Client: A proline sits in a helix at this site, just past a short loop. It belongs to the target, a DF family (seleno)protein from Actinomycetes, and the binder is a nanobody.

The target sequence: MLIQVVYFEGCPNWQITHRRLLTALEATGHAGVTVDLVAVGSPEAAAAAGFAGSPTVLVDGRDLFPDAAPVTELACRVYRSPQGLSGSPSPEVLVAALNDLPTAV

The starting nanobody: QVQLVESGGGLVQPGGSLRLSCAASGFTFSSYHFNWYRQVPGQGLEWVTSIHTDGKTYYADSVKGRFTVSRDNPKSTVSLQMNSLKPEDTGVYYCMANNLDDDGEEHWGQGTQVTVSS

A model of the two together, with the target as the first chain:
């Protein structure tokens, strides 16, 4: 399982997303899974990286949140949380999404 | 108590200008990035622009060259100068402040309506 945080420098929420993701991986039985940080600086790089706004969380190349549409523009992403809209996925949303993943065999 | 209050919205003709303001209180203003988002009728919330703590600015492609974001740390205000307004700029504009050093805490204003119509 390969997990990536794809981000653009204009939306610095990737740092909190990375911290929350590491905590959620431990809480969901995925401790020791590698998380790669991928900066994109152009529409071409964004398209190649599977970007859907910054930050994007990919699991084996697929967006963890499948309601997202691809975004080649360097732009900030909006996430829904129990408290409302946010620039980062909440810890609760990350845990729920990771628990829906198949367990490694 | 943290507060963000947007102002300066209104009705304007295509090609017109508006200046939005976001007044902030209850936190150390200079430690926060500031962002403008808009809720477009029939669409979701979309990012418009950001201004970072170091003063660097970033814009969505749809507003580049027309919108200018600025911050005034002594006055605890962020401004959005909107020029050459188009009907597609119509929406509710929200100011958002975020800090990388806390637990991802975000502060959102209640929004100000911008309507671009002939």
């Amino acid at each position: 399982m390969l997990i990536q945080v794809v981000y653009f420098e204009g939306c610095p929420n990737w740092q909190i997303t990375h911290r929350r993701l590491l905590t959620a991986l431990e809480a969901t039985g995925h401790a020791g899974v590698t998380v790669d940080l991928v900066a994109v600086g152009s529409p071409e790089a964004a398209a190649a990286a599977g970007f859907a706004g910054s930050p994007t969380v990919l699991v084996d190349g697929r967006d963890l949140f499948p309601d997202a549409a691809p975004v080649t523009e360097l732009a900030c992403r909006v996430y829904r949380s129990p408290q409302g809209l946010s620039g980062s996925p909440s810890p609760e949303v990350l845990v729920a999404a990771l628990n829906d993943l198949p367990t490694a065999v | 108590q943290v507060q963000l209050v947007e102002s300066g919205g209104g009705l304007v003709q295509p090609g017109g200008s508006l200046r939005l303001s976001c007044a902030a209180s209850g936190f150390t203003f200079s430690s926060y990035h500031f962002n403008w988002y808009r809720q477009v009728p029939g669409q979701g919330l979309e990012w418009v622009t950001s201004i970072h703590t170091d003063g660097k600015t970033y814009y969505a492609d749809s507003v580049k060259g027309r919108f200018t974001v600025s911050r005034d740390n002594p006055k605890s205000t962020v401004s959005l100068q909107m020029n050459s307004l188009k009907p597609e700029d119509t929406g509710v504009y929200y100011c958002m402040a975020n800090n990388l050093d806390d637990d991802g805490e975000e502060h959102w204003g209640q929004g100000t309506q911008v309507t671009v119509s002939s």

Consultant: That is the target's Pro12, with both chains numbered sequentially and no antibody numbering scheme applied. Every structure and outcome we discuss is a computed prediction, not an assay result.

Client: What does Tyr58Arg do in the nanobody's CDR2?

Consultant: It ranks far lower than the starting design, which remains the parent, our best so far. Tyr58 lies against the target's Phe8, Glu9 and Gly10, while the arginine variant has no reliable modelled pose. A flexible, charged chain is probably a poor substitute for a flat ring here.

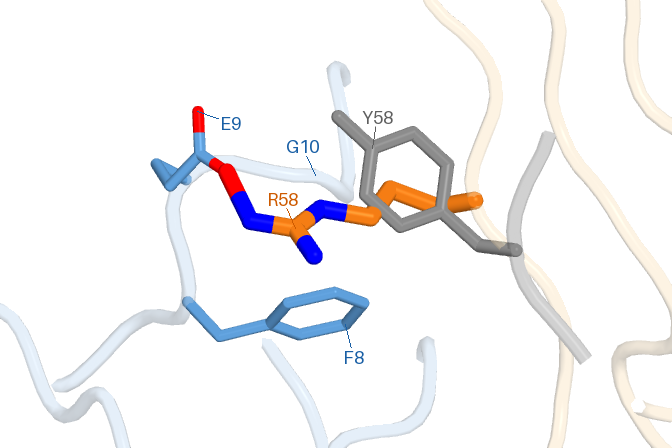
Tyr58Arg beside the target's Phe8, Glu9 and Gly10, with the old side chain gray, the new one orange and target residues blue. In every panel, a dashed line is a polar contact in that particular model; the text follows the consensus of the predictions, so the two can differ.

Client: And Tyr58Thr, with Asp103Gly in CDR3?

Consultant: That ranks worse. Threonine touches Phe8 and Gly10 and hydrogen-bonds to the Gly10 backbone, but misses Glu9. The backbone bond to the target's Arg20 shifts from binder position 103 to Gly104. Reduced coverage of the target loop may be the cost.

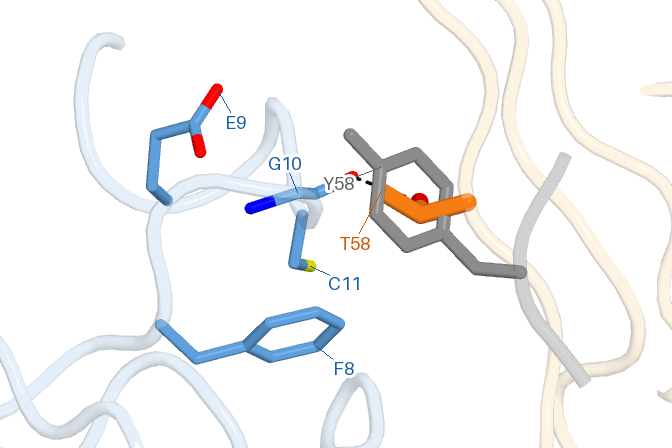
Tyr58Thr with target residues Phe8 through Cys11.

Client: What about Tyr58Leu with His33Asn in CDR1?

Consultant: The pair ranks much lower. It removes the ring against Phe8 and the histidine against Pro12, and no dependable pose emerges. Either loss could be responsible.

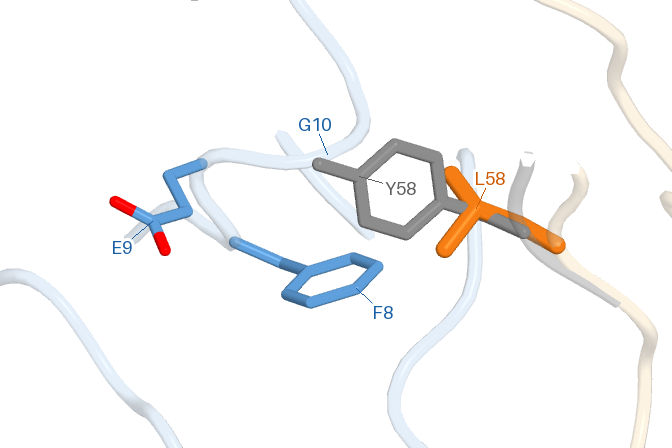
Tyr58Leu near the target's Phe8, Glu9 and Gly10.

Client: How does His33Tyr fare with Ser50Ile in CDR2?

Consultant: It ranks higher and becomes the parent. Tyr33 keeps the Pro12 contact, and Ile50 joins it there, whereas serine only grazed Gly10 and Cys76. The binder's His52 leaves Pro12, and its Asp101 gains a backbone bond to Arg19. Proline's nonpolar ring plausibly suits aromatic and aliphatic neighbors, though the credit cannot be divided.

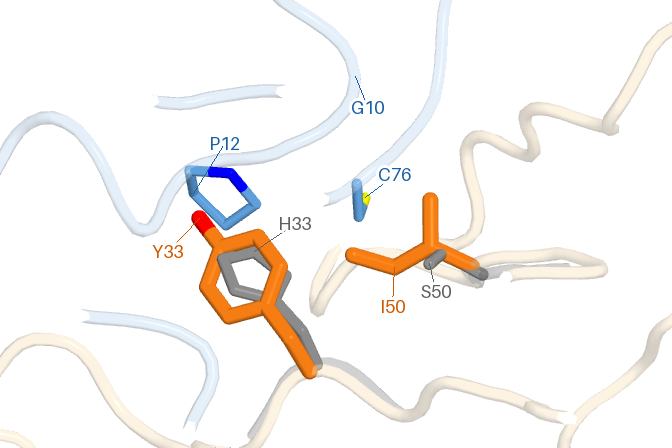
Ser50Ile and His33Tyr with the target's Gly10, Pro12 and Cys76.

Client: Suppose we take Tyr58Phe with Asn98His in CDR3.

Consultant: The ranking is about level, so the parent stays. Phenylalanine covers the same loop residues as tyrosine, suggesting that the ring matters more than the hydroxyl. His98 preserves the hydrogen bond to the target's Asn13 and also touches Pro12.

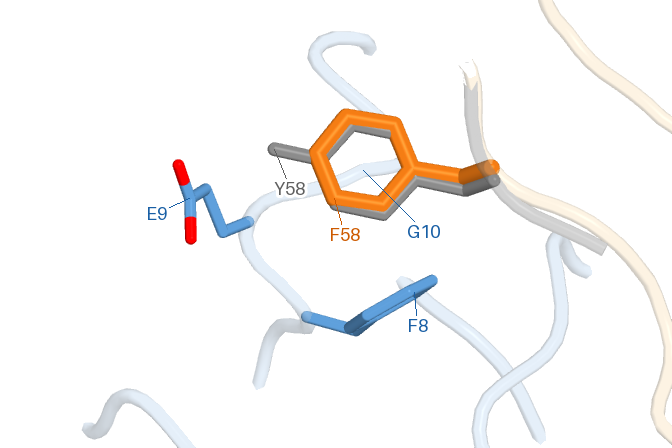
Tyr58Phe alongside the target's Phe8, Glu9 and Gly10.

Client: What happens with Ile50Ser and Lys56Asn, both in CDR2?

Consultant: This variant ranks lower. Position 50 loses Pro12, and Asp101 loses its bond to Arg19. Neither residue at 56 makes steady target contact, so the missing isoleucine is the likelier cause.

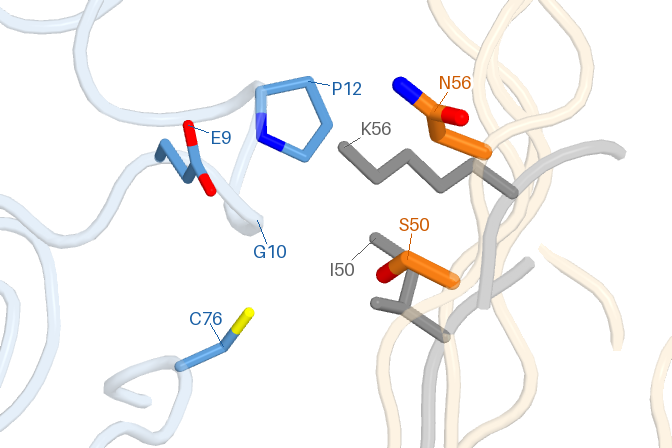
Ile50Ser and Lys56Asn with the target's Glu9, Gly10, Pro12 and Cys76.

Client: And Asn98Tyr with Asn99Leu in CDR3?

Consultant: They rank roughly even with the parent, which we keep. Tyr98 trades the Asn13 hydrogen bond for packing against Pro12 and Asn13, while Leu99 finds no steady partner. The binder's Leu100 gives up Pro12, Ile16 and Arg19 for Gln15, so gains and losses may cancel.

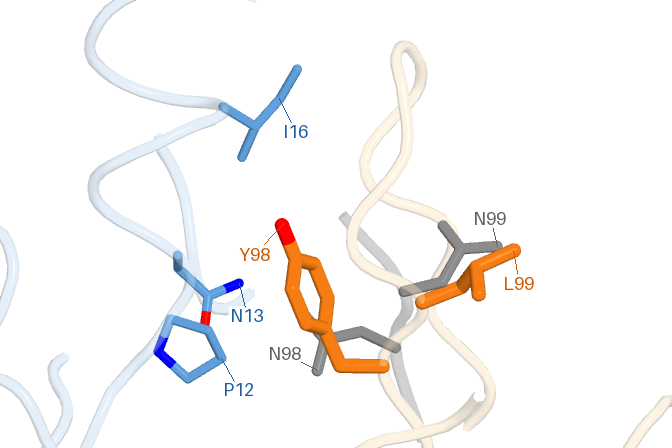
Asn98Tyr and Asn99Leu near the target's Pro12, Asn13 and Ile16.

Client: What does Gly104Phe do, further along CDR3?

Consultant: It ranks better and is carried forward. Glycine scarcely reached Ile16 and Arg20, but the new ring rests against the target's Asn13, Ile16 and Ser88. That added packing seems to outweigh the loss of the backbone bond from Asp103 to Arg20.

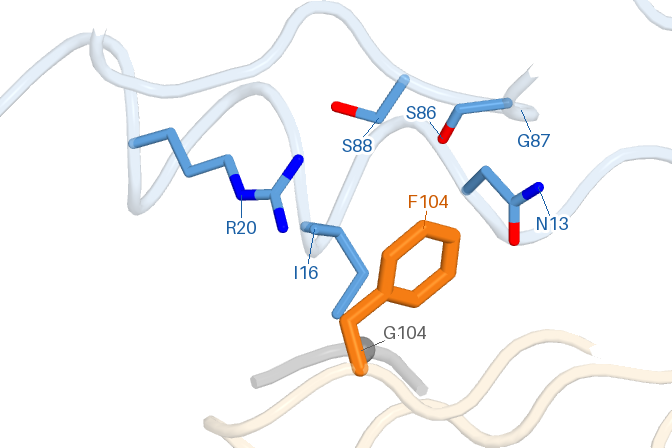
Gly104Phe with target residues including Asn13, Ile16, Arg20 and Ser88.

Client: How about Tyr33Phe with Asp101Ser in CDR3?

Consultant: The ranking hardly moves, and the parent is unchanged. Phe33 still sits on Pro12, so this hydroxyl also looks dispensable. Ser101 gives up the backbone bond to Arg19 with no evident penalty.

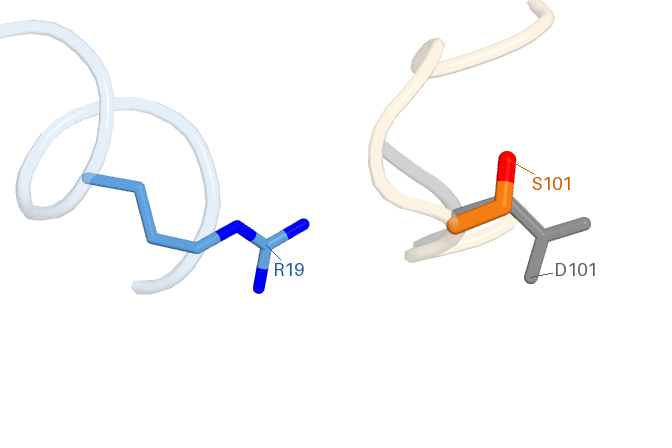
Asp101Ser next to the target's Arg19.

Client: And Met96Thr, at the base of CDR3, with Phe104Glu?

Consultant: Together they rank worse. Glutamate abandons the ring's contacts and only brushes Arg20, while position 96 loses a faint touch on Gly87. The target's Arg19 also loses its bond to Asp101 and its salt bridge to Asp102. Another acid in this loop may disturb those pairings.

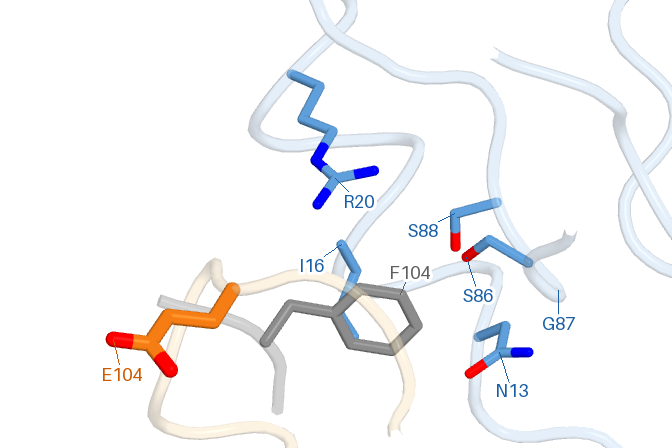
Phe104Glu with target residues including Asn13, Ile16, Arg20 and Ser88.

Client: What of His52Phe in CDR2 with Phe104Gly?

Consultant: That ranks far lower. Phe52 contacts Gly10 and Pro12 but cannot make histidine's hydrogen bond to the Gly10 backbone. Gly104 undoes the earlier gain, and the Asp102 salt bridge disappears, so the lost hydrogen bond is probably only part of the reason.

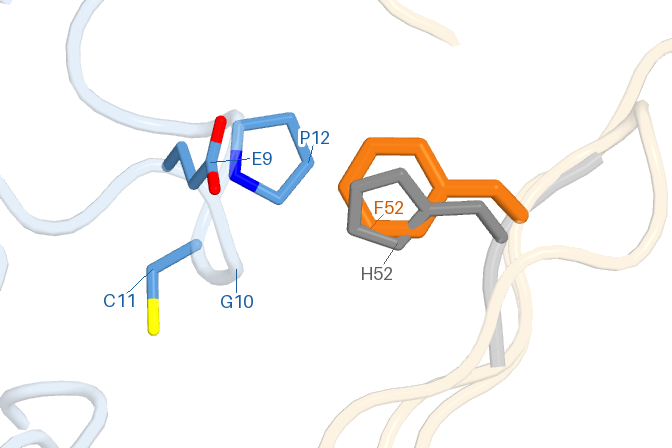
His52Phe beside target residues Glu9 through Pro12.

Client: What does Tyr33Arg do alone?

Consultant: It ranks much worse. Arginine still reaches Pro12, and the binder's Lys56 gains a salt bridge to Glu9, but Leu100 and Asp101 lose their backbone bonds to Arg19. A charged chain likely covers proline less well than a ring does.

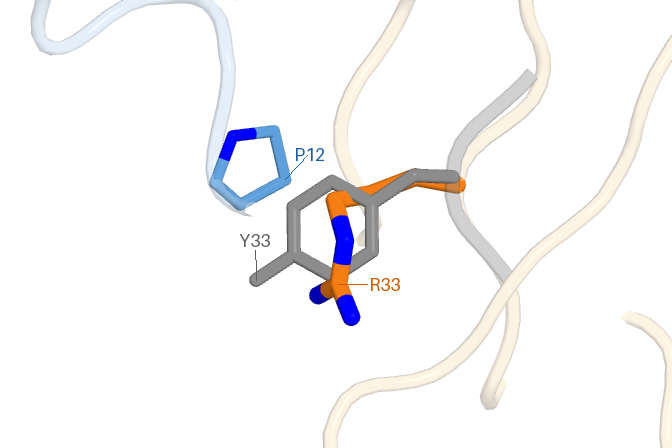
Tyr33Arg at the target's Pro12.

Client: And Tyr33Met with Leu100Asp in CDR3?

Consultant: The variant ranks well below the parent, a large drop. Methionine retains the Pro12 contact. Leu100 packed against Pro12 and Ile16 and bonded to Arg19 through its backbone, whereas aspartate merely skims Pro12 and Gln15. A carboxylate probably suits this nonpolar patch badly, though Met33 may share the blame.

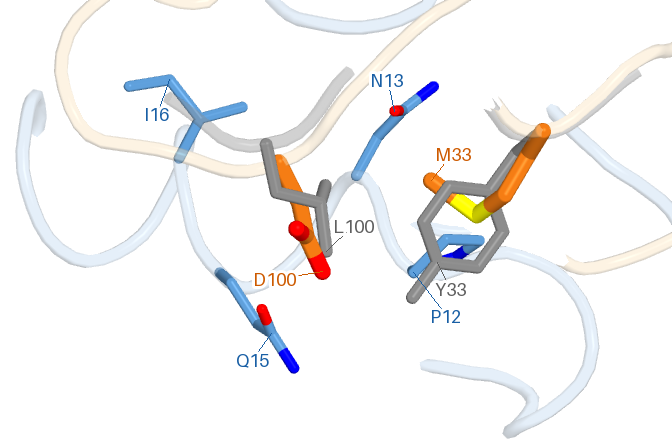
Leu100Asp and Tyr33Met with the target's Pro12, Asn13, Gln15 and Ile16.

Client: How do Leu100Phe and Glu106Asp, both in CDR3, compare?

Consultant: They rank lower. Phe100 touches Pro12 and Asn13 but lets go of Ile16 and Arg19. Asp106 keeps glutamate's hydrogen bonds to the target's Ser86 and Gly87, which points toward a shape mismatch at 100.

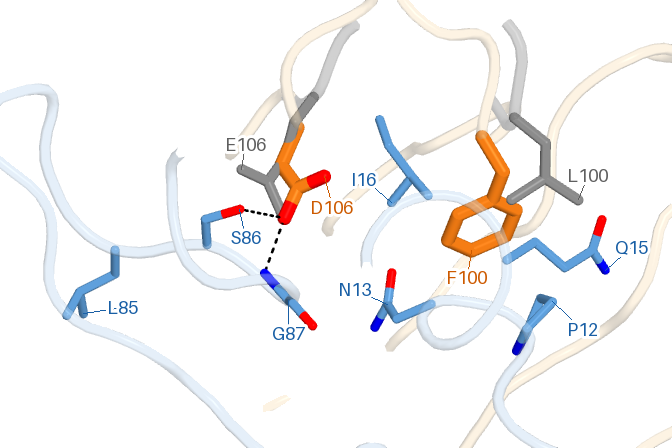
Leu100Phe and Glu106Asp with target residues including Pro12, Ile16, Ser86 and Gly87.

Client: What about Tyr33Trp with Met96Leu?

Consultant: A far lower ranking follows. Tryptophan spreads from Pro12 onto Asn13, while Asn98 loses its bond to Asn13 and Leu100 leaves Pro12. Leu96 has no steady target contact. The larger ring may be crowding its neighbors.

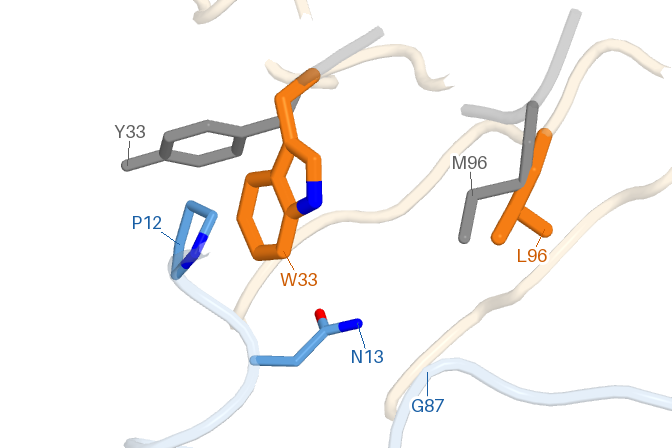
Tyr33Trp and Met96Leu with the target's Pro12, Asn13 and Gly87.

Client: And Tyr58Thr, this time with Asp101Gly?

Consultant: It ranks far worse. Threonine again misses Glu9, while Gly101 keeps the backbone bond to Arg19. Losing the ring at 58 fits the earlier variants, but the contacts do not explain so large a fall.

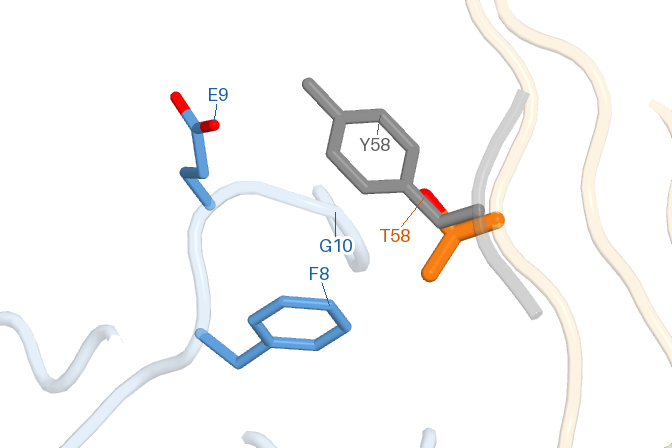
Tyr58Thr against the target's Phe8, Glu9 and Gly10.

Client: What if Tyr33Arg comes with Leu100Val?

Consultant: That also ranks much lower. Both residues touch Pro12, but the shorter valine misses Ile16 and loses the Arg19 bond, and Ile50 slips off Pro12. Arg33 alone already causes a large drop, so valine's share is unclear.

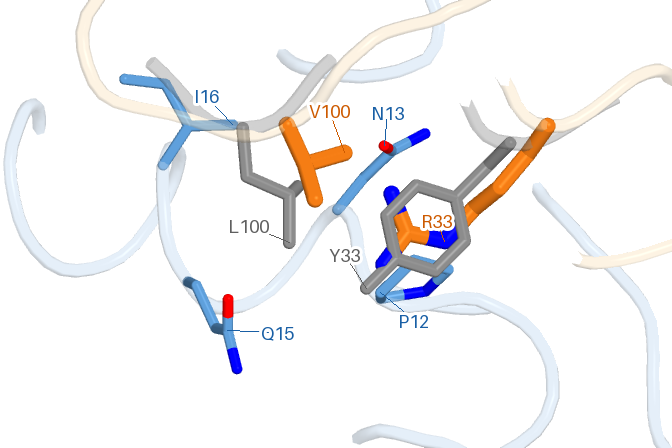
Leu100Val and Tyr33Arg with the target's Pro12, Asn13, Gln15 and Ile16.

Client: How does Phe104Ser fare with Glu106Thr?

Consultant: It ranks higher and takes over as parent. Ser104 makes none of the ring's contacts, and Thr106 keeps the hydrogen bond and packing with Ser86 but loses Gly87. Asp101 also drops its bond to Arg19. The contacts do not explain the gain, and neither mutation is isolated, but the ring at 104 is evidently not essential.

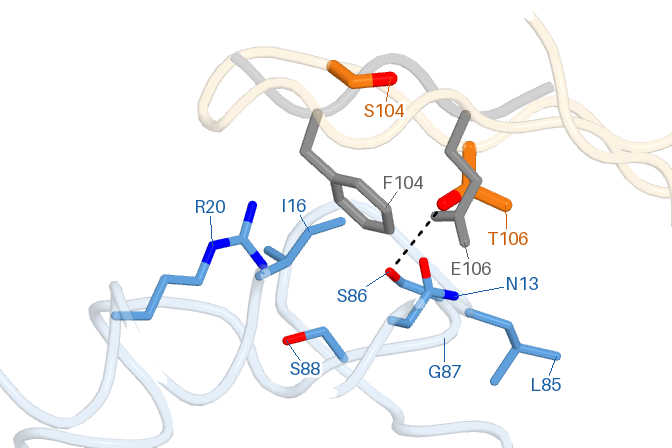
Glu106Thr and Phe104Ser with target residues including Asn13, Ile16, Ser86 and Gly87.

Client: Which design comes out best overall?

Consultant: That last variant, carrying His33Tyr, Ser50Ile, Gly104Ser and Glu106Thr relative to the start. It ranks far higher than the starting design, and its interface is predicted with confidence.

Its sequence: QVQLVESGGGLVQPGGSLRLSCAASGFTFSSYYFNWYRQVPGQGLEWVTIIHTDGKTYYADSVKGRFTVSRDNPKSTVSLQMNSLKPEDTGVYYCMANNLDDDSETHWGQGTQVTVSS

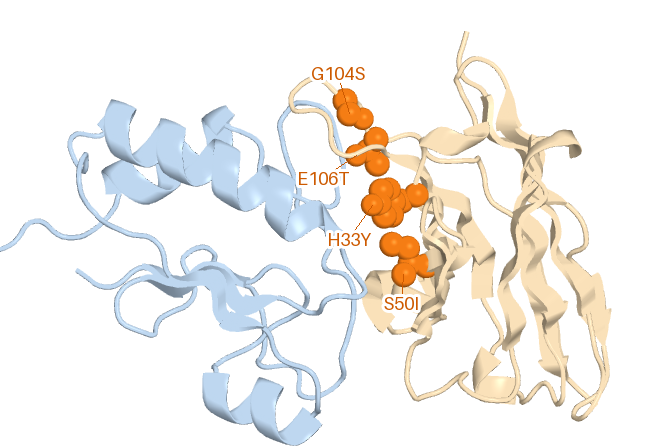
The final complex, with the target pale blue, the nanobody pale orange and side chains that differ from the start as orange spheres.

Client: So what does this target want from a binder?

Consultant: The predictions favor nonpolar cover around its Pro12, supplied by the binder's Tyr or Phe at 33, Ile50 and Leu100, which also reaches Ile16. Along the target's Phe8 to Gly10 loop, they favor an aromatic ring at 58 and the hydrogen-bonding His52.

Around that core, the best model pairs the binder's Asn98 with Asn13, Asp102 with Arg19 and Thr106 with Ser86. Framework residues Tyr37, Trp47 and Trp108 cover the target's Ala75, Cys76, Val78 and Leu85, though no variant tests them. Position 98 appears tolerant, and 104 can be Phe, or Ser alongside Thr106.

The clearest things to avoid are arginine at 33 or 58. With less certainty, since they come in paired mutations, the predictions also disfavor other nonaromatic residues at 58, tryptophan or methionine at 33, acids at 100 or 104, and replacing Ile50, His52 or Leu100.